Scientist: The binder covers a mostly helical surface, with neighboring loops, on the intracellular domain of an MgtE magnesium transporter protein from the Terrabacteria group. It is a nanobody, and both chains are numbered sequentially.

The target is: MKGGMSMELNEKIIARLIEPADIAFLNQKQPFDLAVLYGELDEESQAYLLSLLTDESRADLLSFLNPEDAAEFLEEMEIEEQQNILSY

The starting nanobody is: QVQLVESGGGLVQAGGSLRLSCAASRRTFYAYAMAWFRQAPGKEREFVAKITVAGNTTTYGDSVKGRFTISRDNAEYLVYLQMDSLKPEDTAVYYCAAIREIYTSNSPSDVSYWGQGTQVTVSS

Computed backbone of the complex, before any changes:
Amino acid sequence: MKGGMSMELNEKIIARLIEPADIAFLNQKQPFDLAVLYGELDEESQAYLLSLLTDESRADLLSFLNPEDAAEFLEEMEIEEQQNILSY
Amino acid sequence: QVQLVESGGGLVQAGGSLRLSCAASRRTFYAYAMAWFRQAPGKEREFVAKITVAGNTTTYGDSVKGRFTISRDNAEYLVYLQMDSLKPEDTAVYYCAAIREIYTSNSPSDVSYWGQGTQVTVSS
């Protein structure tokens, strides 16, 4: 058995240590679970999380955010990207 | 507002070396994979190199493997492209780019933000 310490996904996101398998796992999460994870992160780590998500996952996450967080989410996007996400 | 600013372009003789720099905001630098593309006259933009936010994975276009090296300076929010053994066919405008890490095709359509570009000219 190879020794090593497993890191939780939130810890990997904060440390910027996400690997390809983690990206696949993140995009398989239910929207509620993504929203919980998102809420545990500071703004800069939230931006990193959003970079790891497909458009579908980002749209799903947006639907579960409270109005203040949803507004902040959208403020960080260009107009065309906002329109694409909101069309879901 | 995201801005990517390239610098370091210029004229260099074949066989020479040049290093490009790309300045990004802290937020972009720590949220997006950073990449270089290039566009020669009359051609489409071509992928050159990409480095992940973690800095642990680099990807190169076939035409530049072994000659170009992408790297990042986390303290200054800079991405570098070290170009060695330059050839006349490397002549192009080089663009810094930010790509969401979910994307793996390295197509220009994957790019979220483009820089203004810097000219590199390699004379024979």

What is that surface like?

Colleague: It mixes nonpolar residues such as A47, Y48 and L53 with charged ones such as R16, E44 and D55, around S51. The structures and every effect on binding are computational judgments from a predicted interface, not measurements.

Scientist: The first candidate combines V53S and R100I. The nanobody's V53, in CDR2, rests against target R16 and Y48. Its R100, in CDR3, touches S51 and R58, hydrogen bonds to the L53 backbone and pairs with D55.

Colleague: Predicted binding is much weaker, with no reliable placement of the nanobody. Nonpolar packing and a salt bridge are both at stake, so neither mutation can be blamed alone.

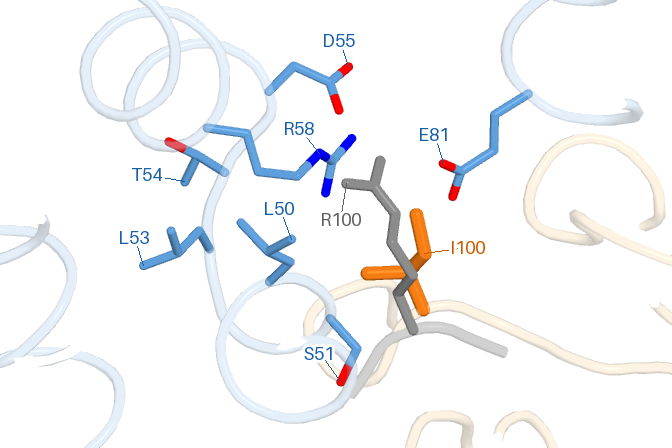
R100I near target S51, D55 and R58, with the old side chain gray, the new one orange and target residues blue. Here and below, any dashes link polar atoms that lie close in one sampled model; the text counts only contacts that most of the models share.

Scientist: What about R100A alone, shortening that same arginine?

Colleague: The predicted effect is about neutral, so the starting design stays. The pose shifts, A100 touches only S51, and nanobody Y103 gains a hydrogen bond to target D55. That bond, and relief from the like charge of R58, may offset the lost salt bridge.

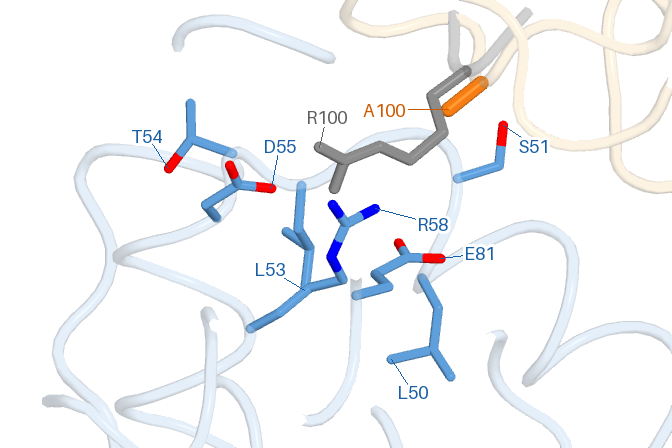
R100A beside target S51, L53, D55 and R58.

Scientist: S112L changes a CDR3 serine with no consistent target contact. What happens?

Colleague: It is expected to help, and this becomes the best design so far. L112 lies against target E80, and its backbone hydrogen bonds to Q83. Nanobody Y32 also reaches S51, while R100 loses its bond to L53. The larger side chain probably extends the interface.

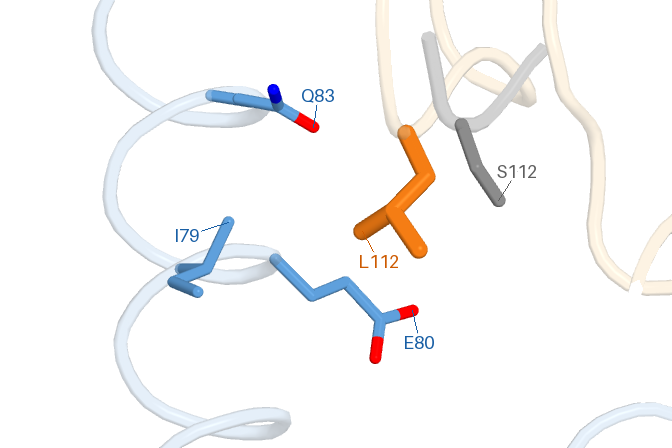
S112L with target I79, E80 and Q83.

Scientist: On that background, what does A31L do? This CDR1 alanine sits on target A47, with its backbone bonded to S51.

Colleague: It is predicted to destabilize the complex severely, and no credible pose emerges. There is probably too little room for leucine against the target helix.

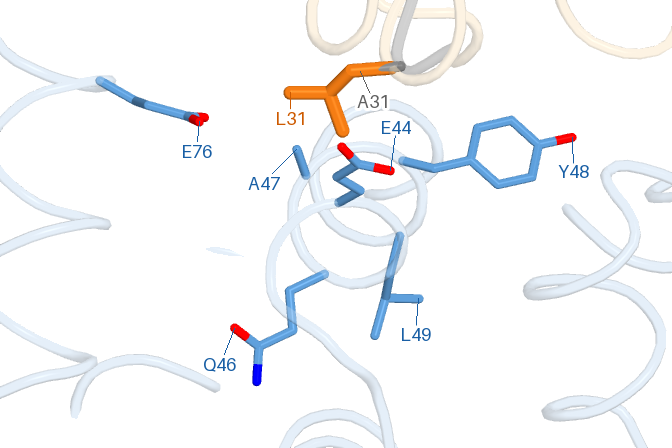
A31L laid onto the earlier design's pose, near target E44, A47 and Y48.

Scientist: Next come Y30Q and I102A. In CDR1, Y30 lies against target R16 and bonds to it through the backbone. In CDR3, I102 makes a backbone-to-backbone bond with S51 and touches L52, L53 and T54.

Colleague: Predicted binding is stronger, and both are carried forward. Q30 keeps the backbone bond but loses the packing, while A102 keeps all of isoleucine's contacts. Nanobody Y32 now reaches target E80, and Y113 reaches Q83. Alanine may let the loop settle better, though the two effects can't be separated.

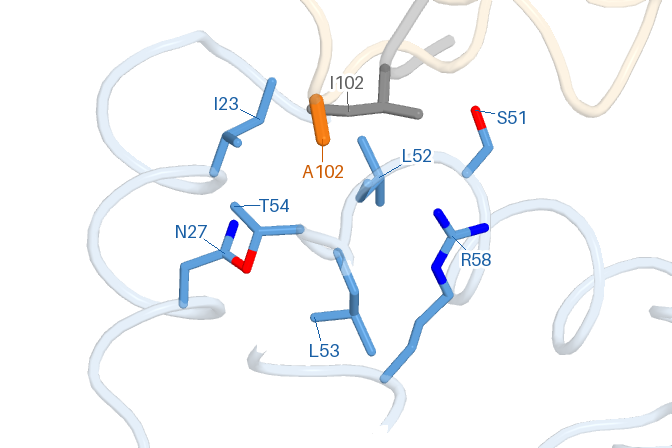
I102A among target S51, L52, L53 and T54.

Scientist: And A102L, where alanine now bonds to S51 and nestles against L52 through T54?

Colleague: The predicted effect is strongly negative, leaving no dependable pose. Isoleucine was accommodated here, so size alone is a poor explanation. Leucine branches farther from the backbone, and that shape may not fit.

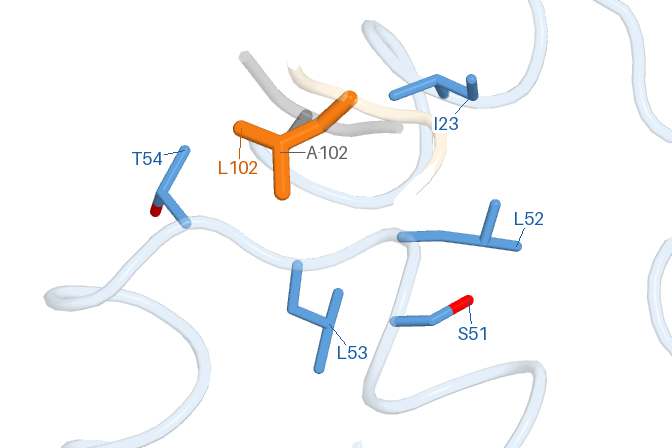
A102L near target I23 and S51 through T54.

Scientist: How about Y32I? This CDR1 tyrosine touches target S51 and E80, and hydrogen bonds to E80.

Colleague: That is expected to hurt badly, and the nanobody can't be placed with confidence. Isoleucine has neither the flat ring nor the hydroxyl, so it probably can't fill the same space.

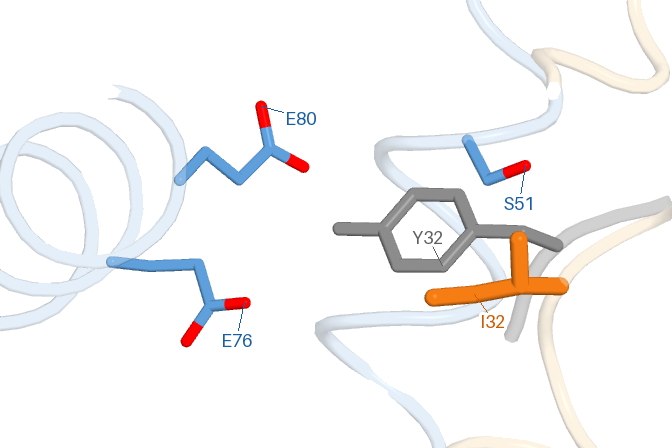
Y32I laid onto the earlier design's pose, with target S51, E76 and E80.

Scientist: Now take R27K with A54G. R27 in CDR1 forms a salt bridge with target E76, and A54 in CDR2 rests on L17.

Colleague: Predicted binding is weaker. K27 keeps the bridge, but G54 leaves L17 and only grazes R16. Nanobody R100 trades a salt bridge with E80 for a bond to the L53 backbone, and L112 picks up contact with E80. The lost methyl group is a plausible cost, though it isn't isolated.

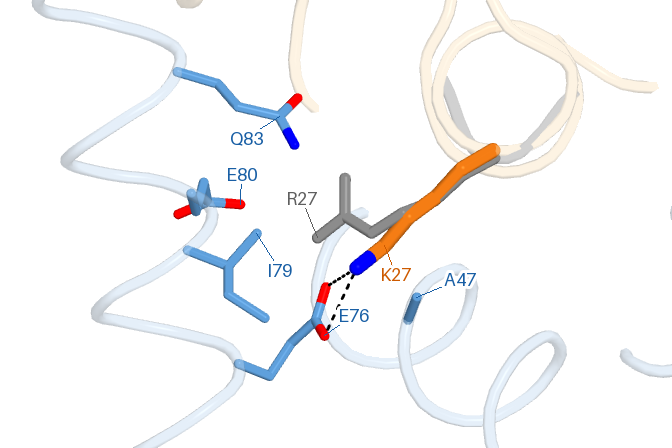
R27K near target E76, I79 and E80.

Scientist: What if A54G, at that L17 contact, comes with I99G? I99 in CDR3 only brushes target S51.

Colleague: The pair is predicted to destabilize the complex greatly. Both glycines make only glancing contacts, and the pose moves. Nanobody Y32 loses E80 and N56 loses its bond to I18, though R100 gains a bridge to E81. Two glycines may leave the loops too loose.

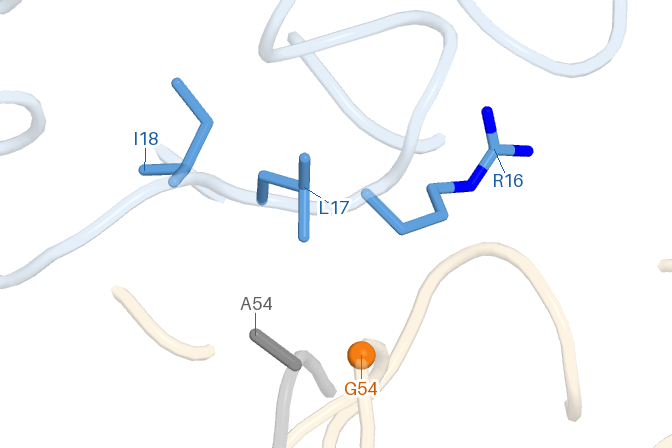
A54G beside target R16, L17 and I18.

Scientist: Y103 in CDR3 lies against target D55 and hydrogen bonds to it. How does Y103P fare?

Colleague: The predicted effect is negative. P103 merely skims I23, and nanobody Y32 and R100 both lose hold of E80. Proline can't donate a hydrogen bond to the aspartate, and its rigidity may reshape the loop.

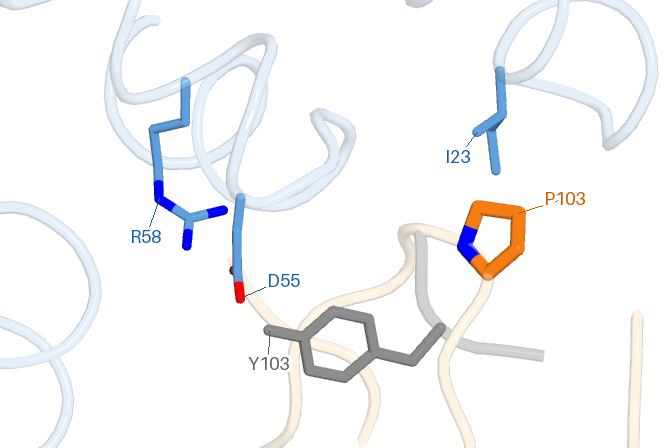
Y103P with target I23, D55 and R58.

Scientist: Consider A54W plus R100W. A54 touches target L17, while R100 touches S51 and R58 and pairs with D55 and E80.

Colleague: Predicted binding falls sharply, with no trustworthy pose. Either bulky ring could crowd the interface, and the arginine's charge is gone too.

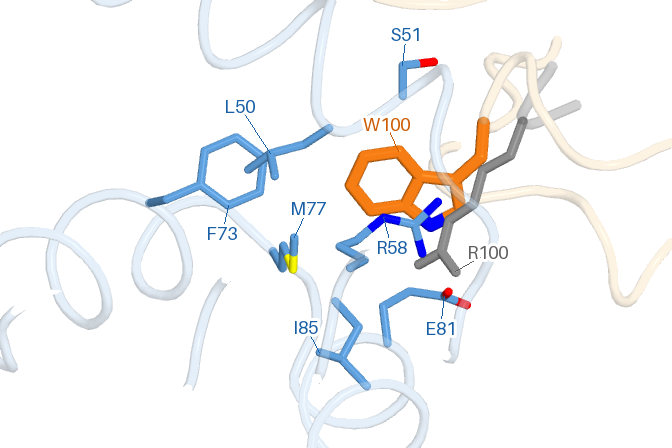
R100W near target S51, R58, M77 and E81.

Scientist: And N56G with A102N? N56 in CDR2 hydrogen bonds to the backbone of target I18, and A102 sits against S51 through T54.

Colleague: They are expected to hurt a great deal, and no convincing pose remains. Glycine has no side chain to bond with I18, and asparagine puts a polar group beside target leucines. Either could be responsible.

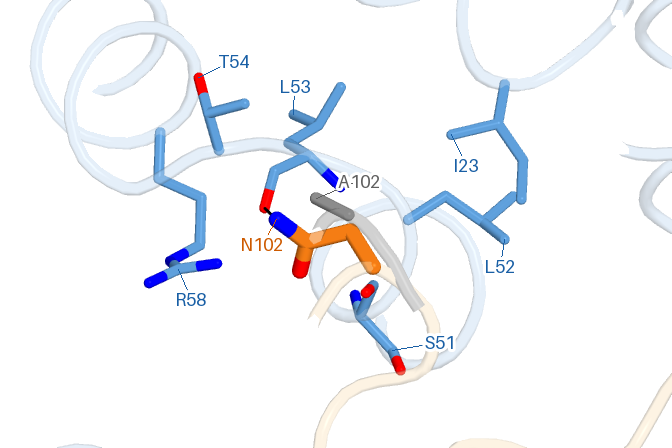
A102N among target I23, S51, L52 and L53.

Scientist: What about R100N with A102G, changing the arginine paired with D55 and E80 and the alanine against L52 through T54?

Colleague: Predicted binding is far weaker. In a shifted pose, N100 touches only S51 and G102 keeps only its backbone bond. Nanobody Y32 and Y113 lose E80 and Q83, respectively. Since R100A was tolerated earlier, the lost packing at 102 is a suspect, but that is an inference.

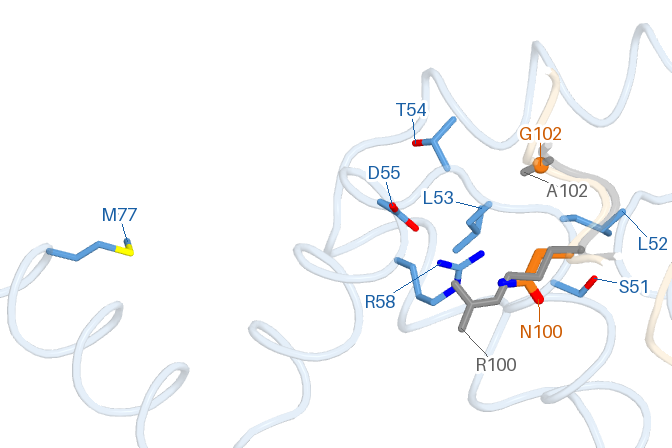
R100N and A102G along target S51 through D55 and R58.

Scientist: Another candidate has R26F and N56S. R26 in CDR1 pairs with target E44, and N56 bonds to the I18 backbone.

Colleague: The combination is predicted to destabilize the complex. F26 finds no lasting contact, and S56 bonds to E19 instead. As the pose shifts, nanobody T28 and A31 gain contact with A47 and Y48, but R27 loses E76 and Y32 loses E80. The new packing apparently doesn't repay the lost polar contacts.

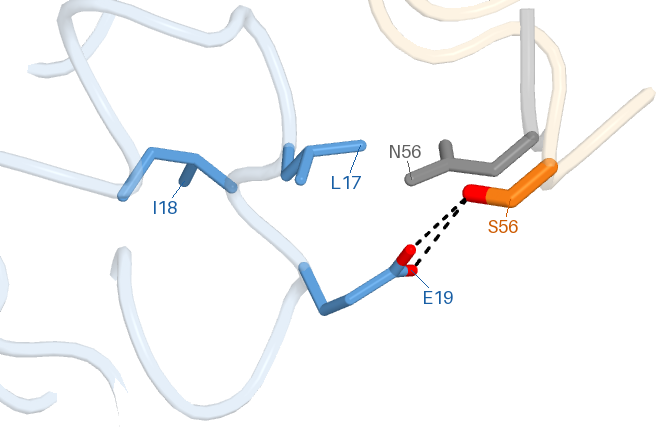
N56S next to target L17, I18 and E19.

Scientist: What do V53S and E101Q do together? V53 lies on target R16 and Y48. E101 in CDR3 bonds to S51 through its backbone and touches L52.

Colleague: The predicted effect is heavily negative, without a reliable pose. Glutamine could in principle keep those backbone bonds. Both candidates containing V53S lose their pose, which suggests a nonpolar side chain matters there, though it never appears alone.

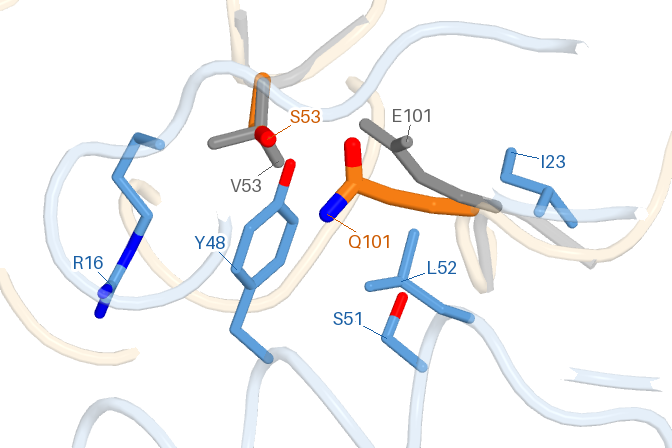
E101Q and V53S laid onto the earlier design's pose, with target R16, Y48, S51 and L52.

Scientist: How about T28I and Q30W in CDR1? T28 has no regular target contact, and Q30 has its backbone bond to R16.

Colleague: These are expected to help, giving a new best design so far. W30 keeps the bond and restores packing on R16, while I28 still has no steady partner. Nanobody R27 loses E76 and Y32 loses E80. A broad aromatic ring suits arginine's flat, charged end, which may explain the gain, but I28 could contribute indirectly.

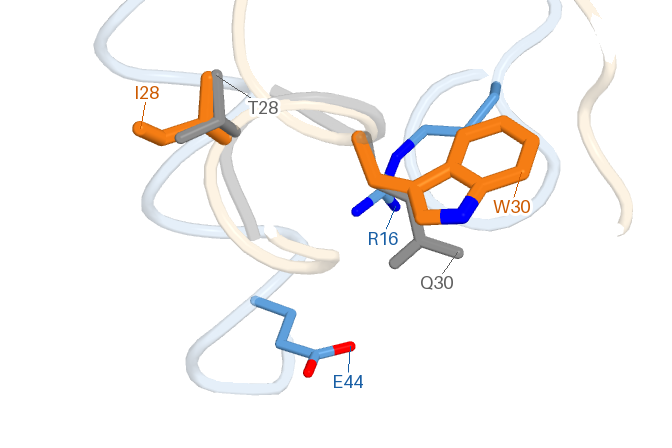
Q30W and T28I with target R16 and E44.

Scientist: From there, what about I99L with R100D? I99 grazes target S51, and R100 now touches S51 and the like-charged R58.

Colleague: Predicted binding is much weaker, and the pose becomes uncertain. Aspartate might seem a good partner for R58, but acidic D55 is nearby and could repel it. Leucine may also disturb the loop.

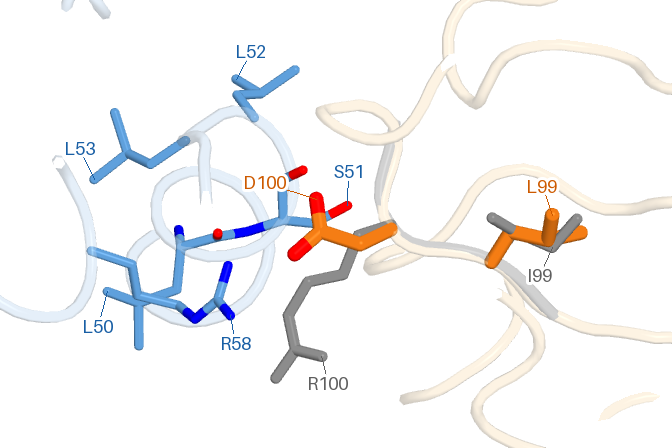
R100D and I99L laid onto the earlier design's pose, near target S51, L53 and R58.

Scientist: So which design comes out best overall?

Colleague: The one carrying T28I, Y30W, I102A and S112L relative to the start. Its predicted binding is far stronger, and its modelled interface is confident.

Its sequence is: QVQLVESGGGLVQAGGSLRLSCAASRRIFWAYAMAWFRQAPGKEREFVAKITVAGNTTTYGDSVKGRFTISRDNAEYLVYLQMDSLKPEDTAVYYCAAIREAYTSNSPSDVLYWGQGTQVTVSS

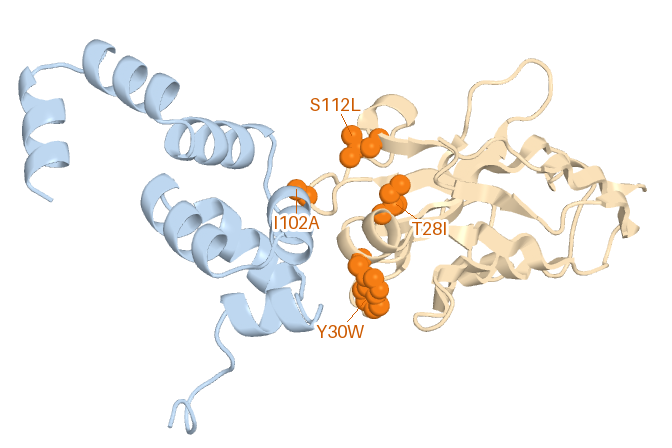
The whole final complex, with the target pale blue, the binder pale orange and side chains that differ from the start as orange spheres.

Scientist: What does this target want from a binder?

Colleague: The predictions favor a close fit around target S51, held by the backbones of nanobody A31, E101 and A102, with Y32 packed alongside. They favor alanine at 31 and 102, and a small nonpolar side chain at 53 and 54, facing target R16, Y48 and L17. Tryptophan at 30 suits R16, although glutamine also appears in an improved design.

Around that center, they favor keeping nanobody R26 for target E44, N56 for the I18 backbone and Y103 for D55. Leucine at 112 is expected to help, though its contacts don't persist in the final model. Position 100 tolerated alanine in place of arginine, while its other replacements fared poorly but always came with a second mutation.

The clearest things to avoid are leucine at 31 or 102, isoleucine at 32 and proline at 103. Serine at 53 and glycines in the contact loops also look unfavorable in the predictions, though that evidence comes only from paired mutations.